# Fitting a minibinder to the helices of a HicA toxin

A tryptophan sits near the start of the target's chain, its broad ring marking one end of a largely helical binding site. The target is a HicA family toxin from a type II toxin-antitoxin system of Prevotella intermedia, and its designed partner was a 75-residue minibinder. All structures and binding outcomes here were computed, and none has been tested by experiment.

Target sequence: MFAYMWHLCYLCIVDKTKEFFKFMKYNQLYKELRKAGCLLTQHGAEHDEWSNPSTGAKIRIPRHGSHEVKTGLLKKIYKVLLGQ

Starting binder: SQNERDQAAFHANVTKIVDAAKNGESLKTILKLIKDMKAQGFPPEMQKAATRMEEAAKKSKSNMMIFFALQEIFQ

Modelled complex:
């Protein structure tokens, strides 16, 4: 009974998540990560290391400022740096 | 039925909160919407979900975090 309404809530959240990140560029992603308390902790040739000091998590992210970030990568970055 | 009204109101509140996040509204505004939702008083399972939404919003430092935290709650 609640399973159907629960599923509708989930679909709504997923759809709005896609709308929010639809054309998200790397520069916007970096701004969102800084707002969330993450830091750029190492420079690389084509990637930078981003860290969350509150959890110790780290991930390498391409330095592609004006390029769009694919949704799969956005989810991975969230899961690694911001996931609980 | 009351159950159907509760489910419709719960879904409407979740939709309003997610729309606020999508539209770039502040974390403070989003948290207020969740507190207003809890104040309506839902049956136990829905109320538990609303409480988890409030906890997630308090920990979130960006609307990006809210989206993924809410997905985990309702998946």

At the outset, binder helices 1 and 4 lay along the target's stretch from Met5 to Phe20, with helix 3 also touching the tryptophan, Trp6. Helix 4 reached on to target Phe21, Leu29 and Tyr78. Each round mutated the incumbent, meaning the best binder so far, and only mutations that produced a new incumbent were carried forward.

## Helices 1 and 4 around the target's Ile13 and Lys16

Round 1 changed His11 to Tyr, Phe67 to Met and Leu70 to Phe, and the binder likely ranked alongside the starting design. Tyr11 added a contact with target Cys12, Met67 lost target Phe20, and Phe70 rested on target Ile13 as leucine had. Small gains and losses may have cancelled.

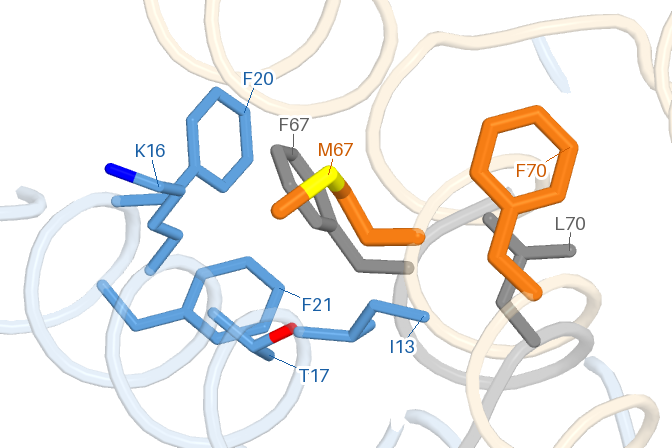
Phe67 to Met and Leu70 to Phe, old side chains gray and new ones orange, with target Ile13, Lys16, Thr17 and Phe20 in blue. Throughout, dashed lines are the polar contacts of just the one model drawn; a bond that most other predictions lack is treated as absent in the text.

Round 2 combined Phe10 to Met, Val18 to Trp and Phe68 to Gln, a variant predicted to bind far less tightly. Trp18 hydrogen-bonded to target Thr17, but position 10 let go of target Met5, Trp6 and Cys9, and position 68 left the patch around target Phe21 and Tyr78. Either missing ring, or the bulky tryptophan, could have been responsible.

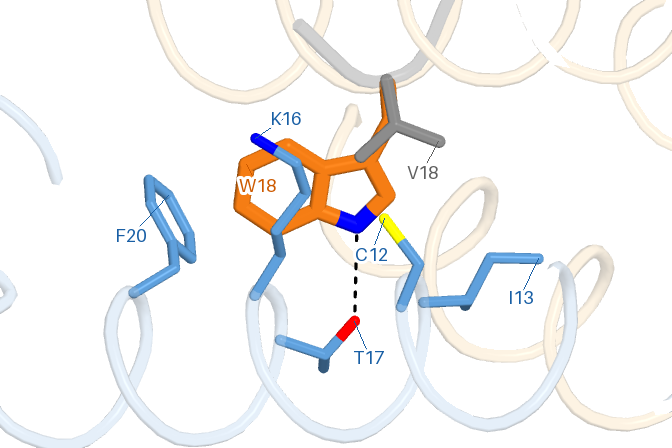
Val18 to Trp, beside target Lys16, Thr17 and Phe20.

Round 3 tried Thr15 to Arg. The computed verdict was an equivalent binder. Arginine kept threonine's contact with target Cys12 and brought a positive charge near target Lys16, a repulsion that two flexible side chains could perhaps soften.

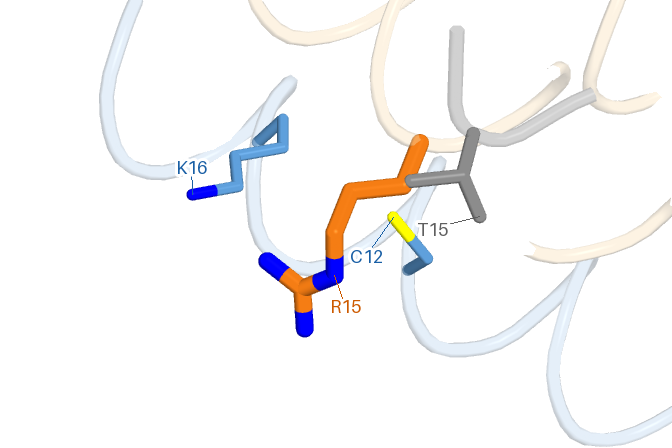
Thr15 to Arg, with target Cys12 and Lys16.

With Phe68 to Met, Leu70 to Met and Gln71 to Asn in round 4, the binder likely stood level with the incumbent. Met68 traded the patch around target Phe21 for Gln84, and Met70 stayed on target Ile13. The shorter Asn71 kept the hydrogen bond to target Thr17 but no longer reached Tyr10, Ile13 or Val14. The contacts do not explain why these losses were tolerated.

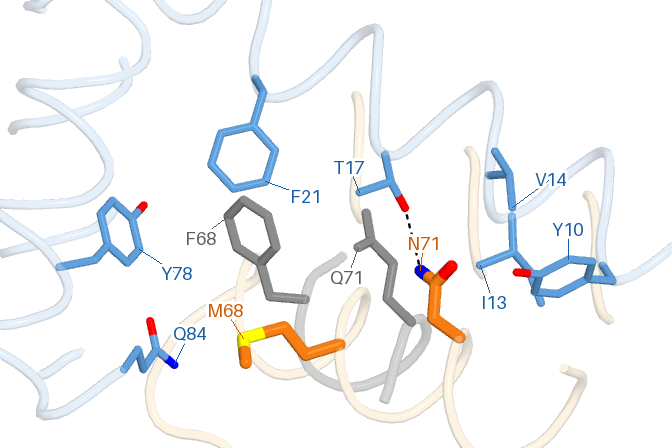
Gln71 to Asn and Phe68 to Met, among target Tyr10, Thr17, Phe21, Tyr78 and Gln84.

Taken alone in round 5, Phe67 to Met was expected to bind about as tightly as the incumbent. Methionine covered target Lys16, Thr17 and Phe20 just as the ring had, suggesting that a flexible hydrophobic chain could do the same job.

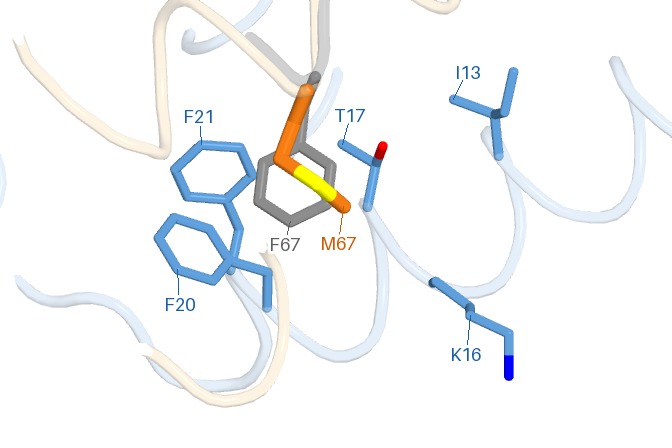
Phe67 to Met, against target Lys16, Thr17 and Phe20.

Round 6 brought Asp19 to Gln, Ile73 to Ser and Phe74 to Leu. The prediction was a severely impaired binder. Asp19 had formed a salt bridge with target Lys16, Ile73 had grazed target Trp6, and Phe74 had nestled among target Trp6, Cys9, Tyr10 and Ile13. The variant could not be placed reliably on the target, so lost charge pairing and lost hydrophobic bulk remained only possible causes.

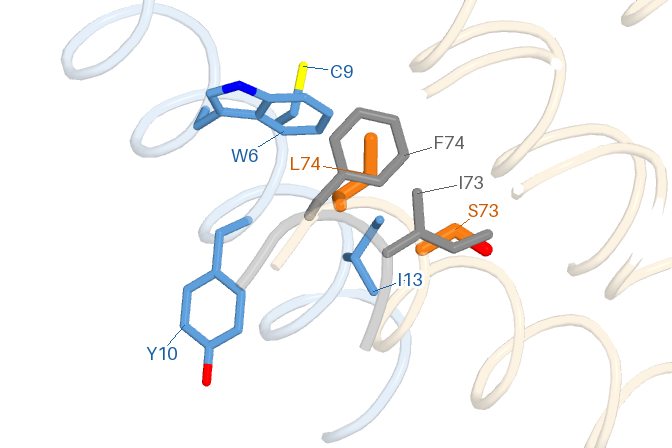
Phe74 to Leu and Ile73 to Ser, with target Trp6, Cys9, Tyr10 and Ile13.

## The binder's amino terminus and the face of helix 4

With Asn3 to Tyr in round 7, the binder likely ranked alongside the incumbent, still the starting design. Asparagine had brushed target Met1, and tyrosine only brushed target Phe2. Binder Gln7 gained a hydrogen bond to that residue's backbone, but the new ring was probably too peripheral to matter.

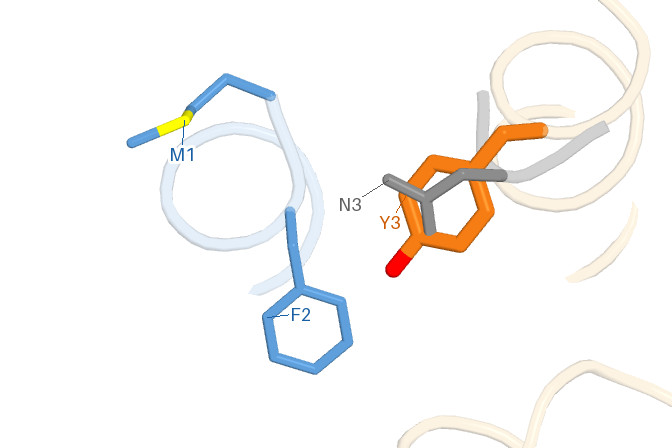
Asn3 to Tyr, near target Met1 and Phe2.

Round 8 changed Met64 to Ile, Leu70 to Phe and Glu72 to Lys, leaving predicted binding about as tight as before. Ile64 kept target Phe21 and Tyr78 while exchanging Leu29 for Phe20, plausibly an even hydrophobic trade. Phe70 stayed on target Ile13, and position 72 had no lasting partner with either charge.

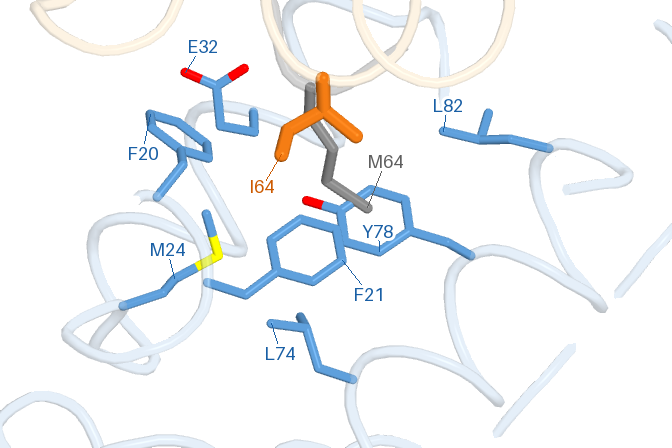
Met64 to Ile, among target Phe20, Phe21 and Tyr78.

Round 9 joined Asn3 to Glu, His11 to Phe and Phe67 to Met. The modelled verdict was an equivalent binder. Glu3 found nothing to hold, Phe11 added target Cys12, and Met67 slipped off target Phe20, much the same exchange as in round 1.

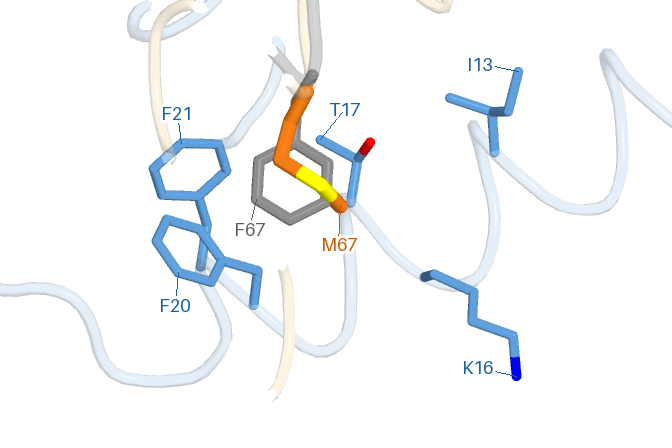
Phe67 to Met, beside target Lys16, Thr17 and Phe20.

With Asn3 to Tyr, Ala49 to Val and Phe67 to Met, the round 10 binder likely matched the incumbent. Tyr3 skimmed target Phe2, Met67 kept target Lys16 and Thr17, and Val49 sat on target Trp6 as alanine had, its extra bulk finding no new partner. Binder Gln71 lost its hydrogen bond to target Thr17 without evident cost.

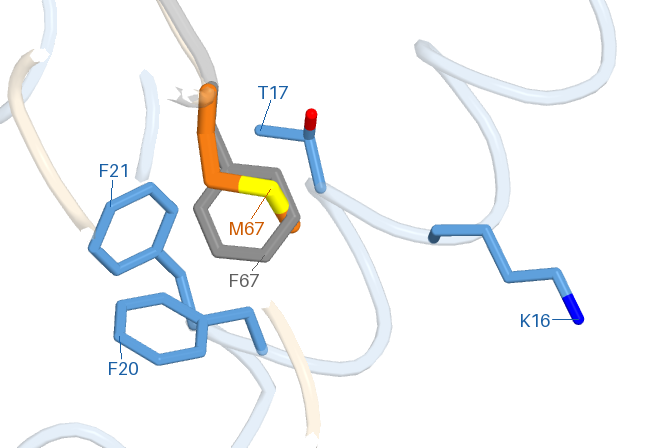
Phe67 to Met, with target Lys16, Thr17, Phe20 and Phe21.

Taken alone in round 11, Phe67 to Ser was predicted to bind less tightly. Where the ring had pressed against target Lys16, Thr17 and Phe20, serine made only glancing contacts. Since methionine had been tolerated, the position seemed to need nonpolar bulk more than aromaticity.

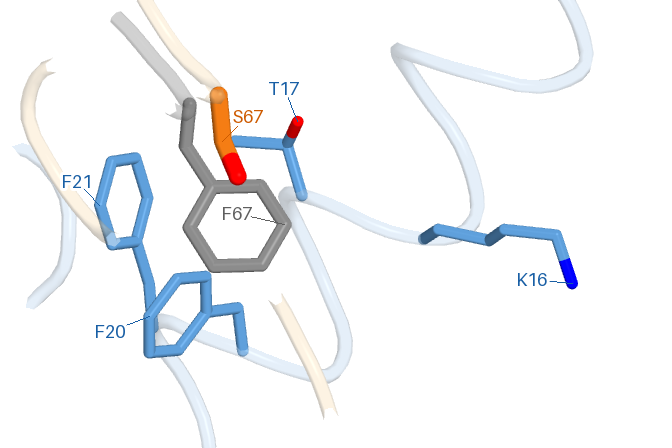
Phe67 to Ser, facing target Lys16, Thr17 and Phe20.

Round 12 paired Val14 to Ile with Met65 to Ile. The computed result was an equivalent binder. Ile14 kept target Cys9 and Ile13, while position 65 moved from target Ala36 to Leu82. Both swaps preserved hydrophobic character, which may be why little changed.

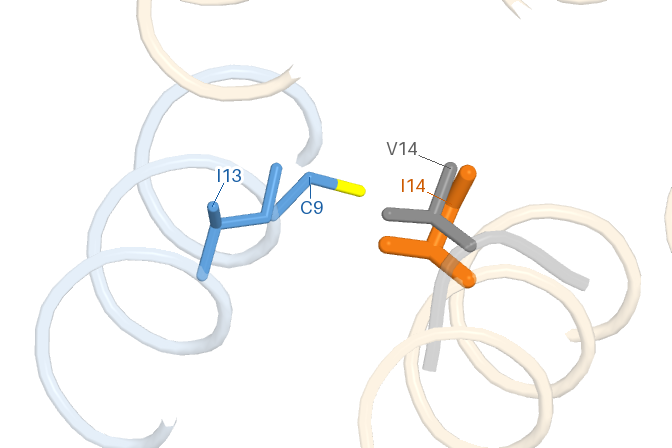
Val14 to Ile, against target Cys9 and Ile13.

## Around the target's Phe20 and Glu32

With Asn63 to His and Phe67 to Met in round 13, the binder likely ranked above the incumbent, and both mutations were carried forward. Asn63 had scarcely reached target Phe20 and Glu32, whereas His63 settled against Phe20, which Met67 had vacated. Binder Met64 gained a backbone hydrogen bond to target Glu32, and both it and binder Phe68 reached target Leu74. Because Met67 alone had been neutral, the gain pointed to histidine's ring, either by itself or in partnership with the methionine.

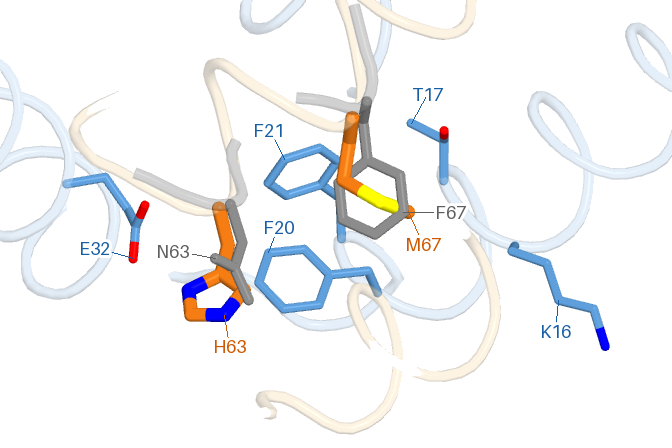
Phe67 to Met and Asn63 to His, with target Lys16, Thr17, Phe20 and Glu32.

On its own in round 14, Met64 to Leu was expected to bind as tightly as this new incumbent. The shorter leucine still touched target Phe21 and Glu32 but gave up Leu29, Leu74, Tyr78 and the backbone hydrogen bond. The contacts offer no clear reason for the tie.

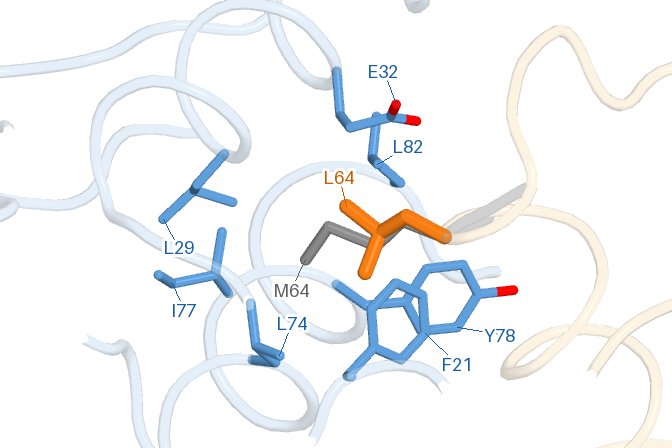
Met64 to Leu, among target Phe21, Leu29, Glu32, Leu74 and Tyr78.

Round 15 combined Lys48 to Ala with Met64 to Leu. The predicted verdict was again an equivalent binder. Position 48 made no persistent target contact in either form. Leu64 this time retained target Tyr78 and the backbone bond to Glu32, so those details did not appear decisive.

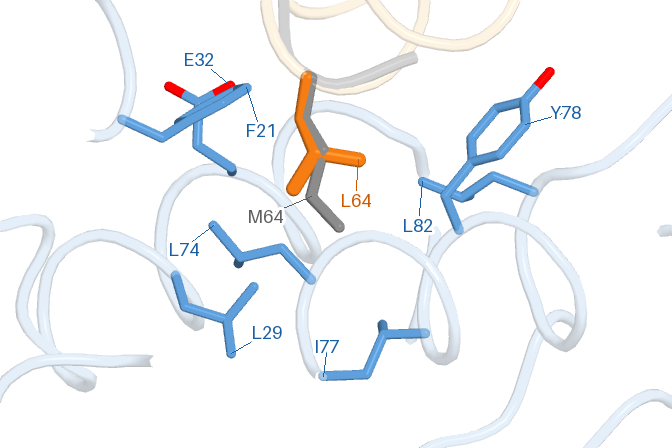
Met64 to Leu, beside target Phe21, Glu32 and Tyr78.

With Lys22 to Val and Glu72 to Lys in round 16, the binder likely fell below the incumbent. Lys22 had formed a salt bridge with target Glu19 and lain along Lys16 and Phe20, but the short, uncharged valine kept only Lys16. Glu72, which in this incumbent hydrogen-bonded to target Tyr78, lost that contact on becoming lysine. Either broken polar link could have contributed.

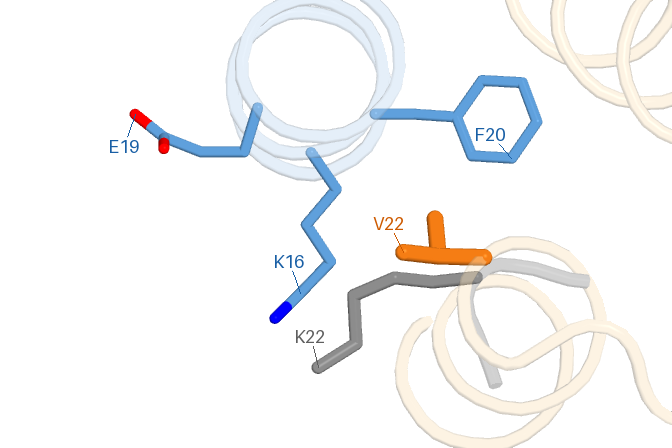
Lys22 to Val, with target Lys16, Glu19 and Phe20.

## Helix 4 along the target's Thr17 and Phe21

Round 17 introduced Asn3 to Tyr, Ala49 to Val and Gln71 to His. The variant was predicted to bind far more tightly and became the incumbent, keeping all three mutations. Gln71 had lain against target Tyr10, Ile13 and Val14. His71 sat farther along that helix, hydrogen-bonding to Thr17 and touching Lys18 and Phe21, a setting suited to a polar ring. Tyr3 grazed target Phe2, and Val49 left target Trp6 for a faint touch on Tyr10.

Helix 1 contacts moved the same way, with binder His11 reaching target Ile13 and binder Thr15 reaching target Lys16, as though the partners had slid. His71 was a plausible driver, given the tie in round 10, but it was never tested alone.

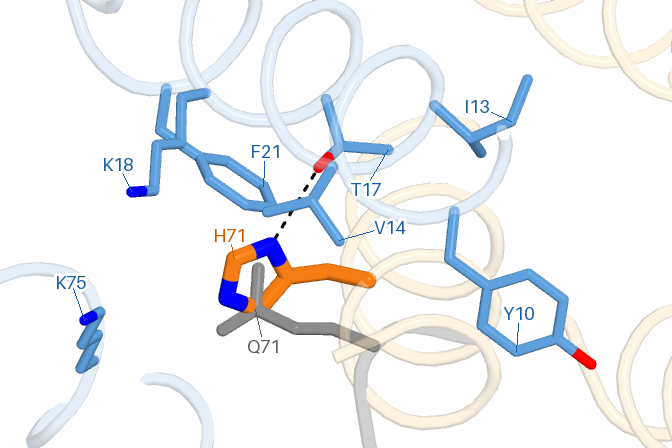
Gln71 to His, along target Tyr10, Ile13, Val14, Thr17, Lys18 and Phe21.

Round 18 tried Gln7 to Met and Met67 to Leu. The computed verdict was an impaired binder. Met7 spread from target Trp6 onto Met5 and Cys9 as well, while Leu67 kept target Phe20 and Phe21 but lost Thr17. Branched leucine may have fitted less well, though the two mutations were not separated.

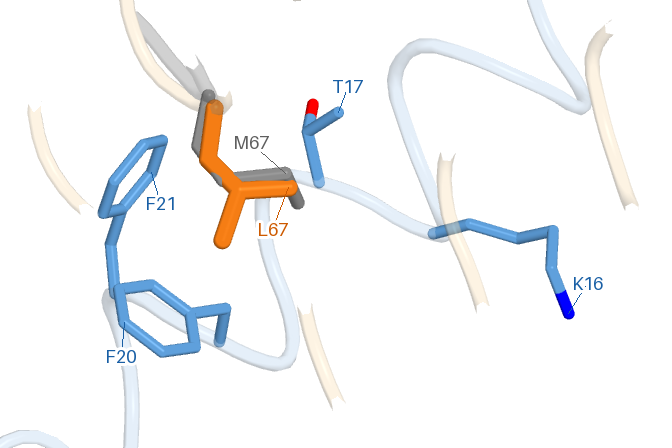
Met67 to Leu, against target Thr17, Phe20 and Phe21.

With Met64 to Leu in round 19, the binder likely ranked above the incumbent, and the mutation was kept. Methionine had been touching target Met24, Leu29 and Glu32. Leucine touched target Glu32 and Leu74 and preserved the backbone hydrogen bond. The same mutation had tied in round 14, so the rearrangement in round 17 may have created a space that suited it.

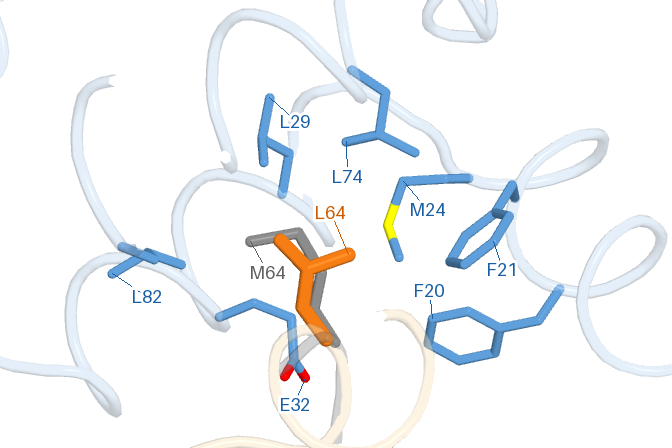
Met64 to Leu, among target Met24, Leu29, Glu32 and Leu74.

## The whole interface

The round 19 design was the best overall, with a confidently modelled interface and predicted binding far better than at the start. It carried Asn3 to Tyr, Ala49 to Val, Asn63 to His, Met64 to Leu, Phe67 to Met and Gln71 to His.

Final binder: SQYERDQAAFHANVTKIVDAAKNGESLKTILKLIKDMKAQGFPPEMQKVATRMEEAAKKSKSHLMIMFALHEIFQ

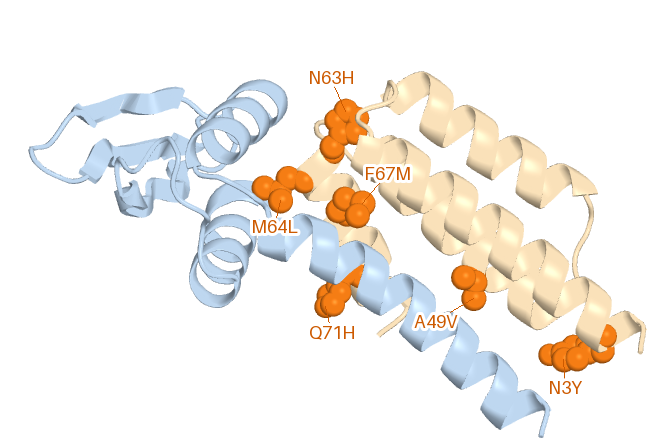
The final complex, with the target pale blue, the binder pale orange and side chains that differ from the start as orange spheres.

The predictions favored a binder whose helix 4 combined hydrophobic packing with a few well-placed hydrogen bonds. On the polar side, His71 bonded to target Thr17, His63 ended up bonded to target Lys35, and the binder backbone at 63 and 64 engaged target Glu32. On the hydrophobic side, Met67 covered target Thr17, Phe20 and Phe21, while Leu64 met target Leu74, an advantage seen only after the round 17 mutations. Phe68 lay against target Phe21 and Tyr78, although methionine had been tolerated there in one combination.

Elsewhere, the favored design kept binder Phe10 on target Trp6 and binder Phe74 on target Tyr10 and Ile13. It also kept complementary charges on helix 1, with Asp19 facing target Lys16 and Lys22 facing target Glu19. Variants with larger side chains at binder positions 11, 14, 15 or 70 brought no predicted gain.

The clearest thing to avoid was a small polar residue such as serine at binder position 67. The predictions also disfavored the combinations that removed Phe10 or Phe74, broke either salt bridge, or paired Met7 with Leu67, though none of those losses could be assigned to a single mutation.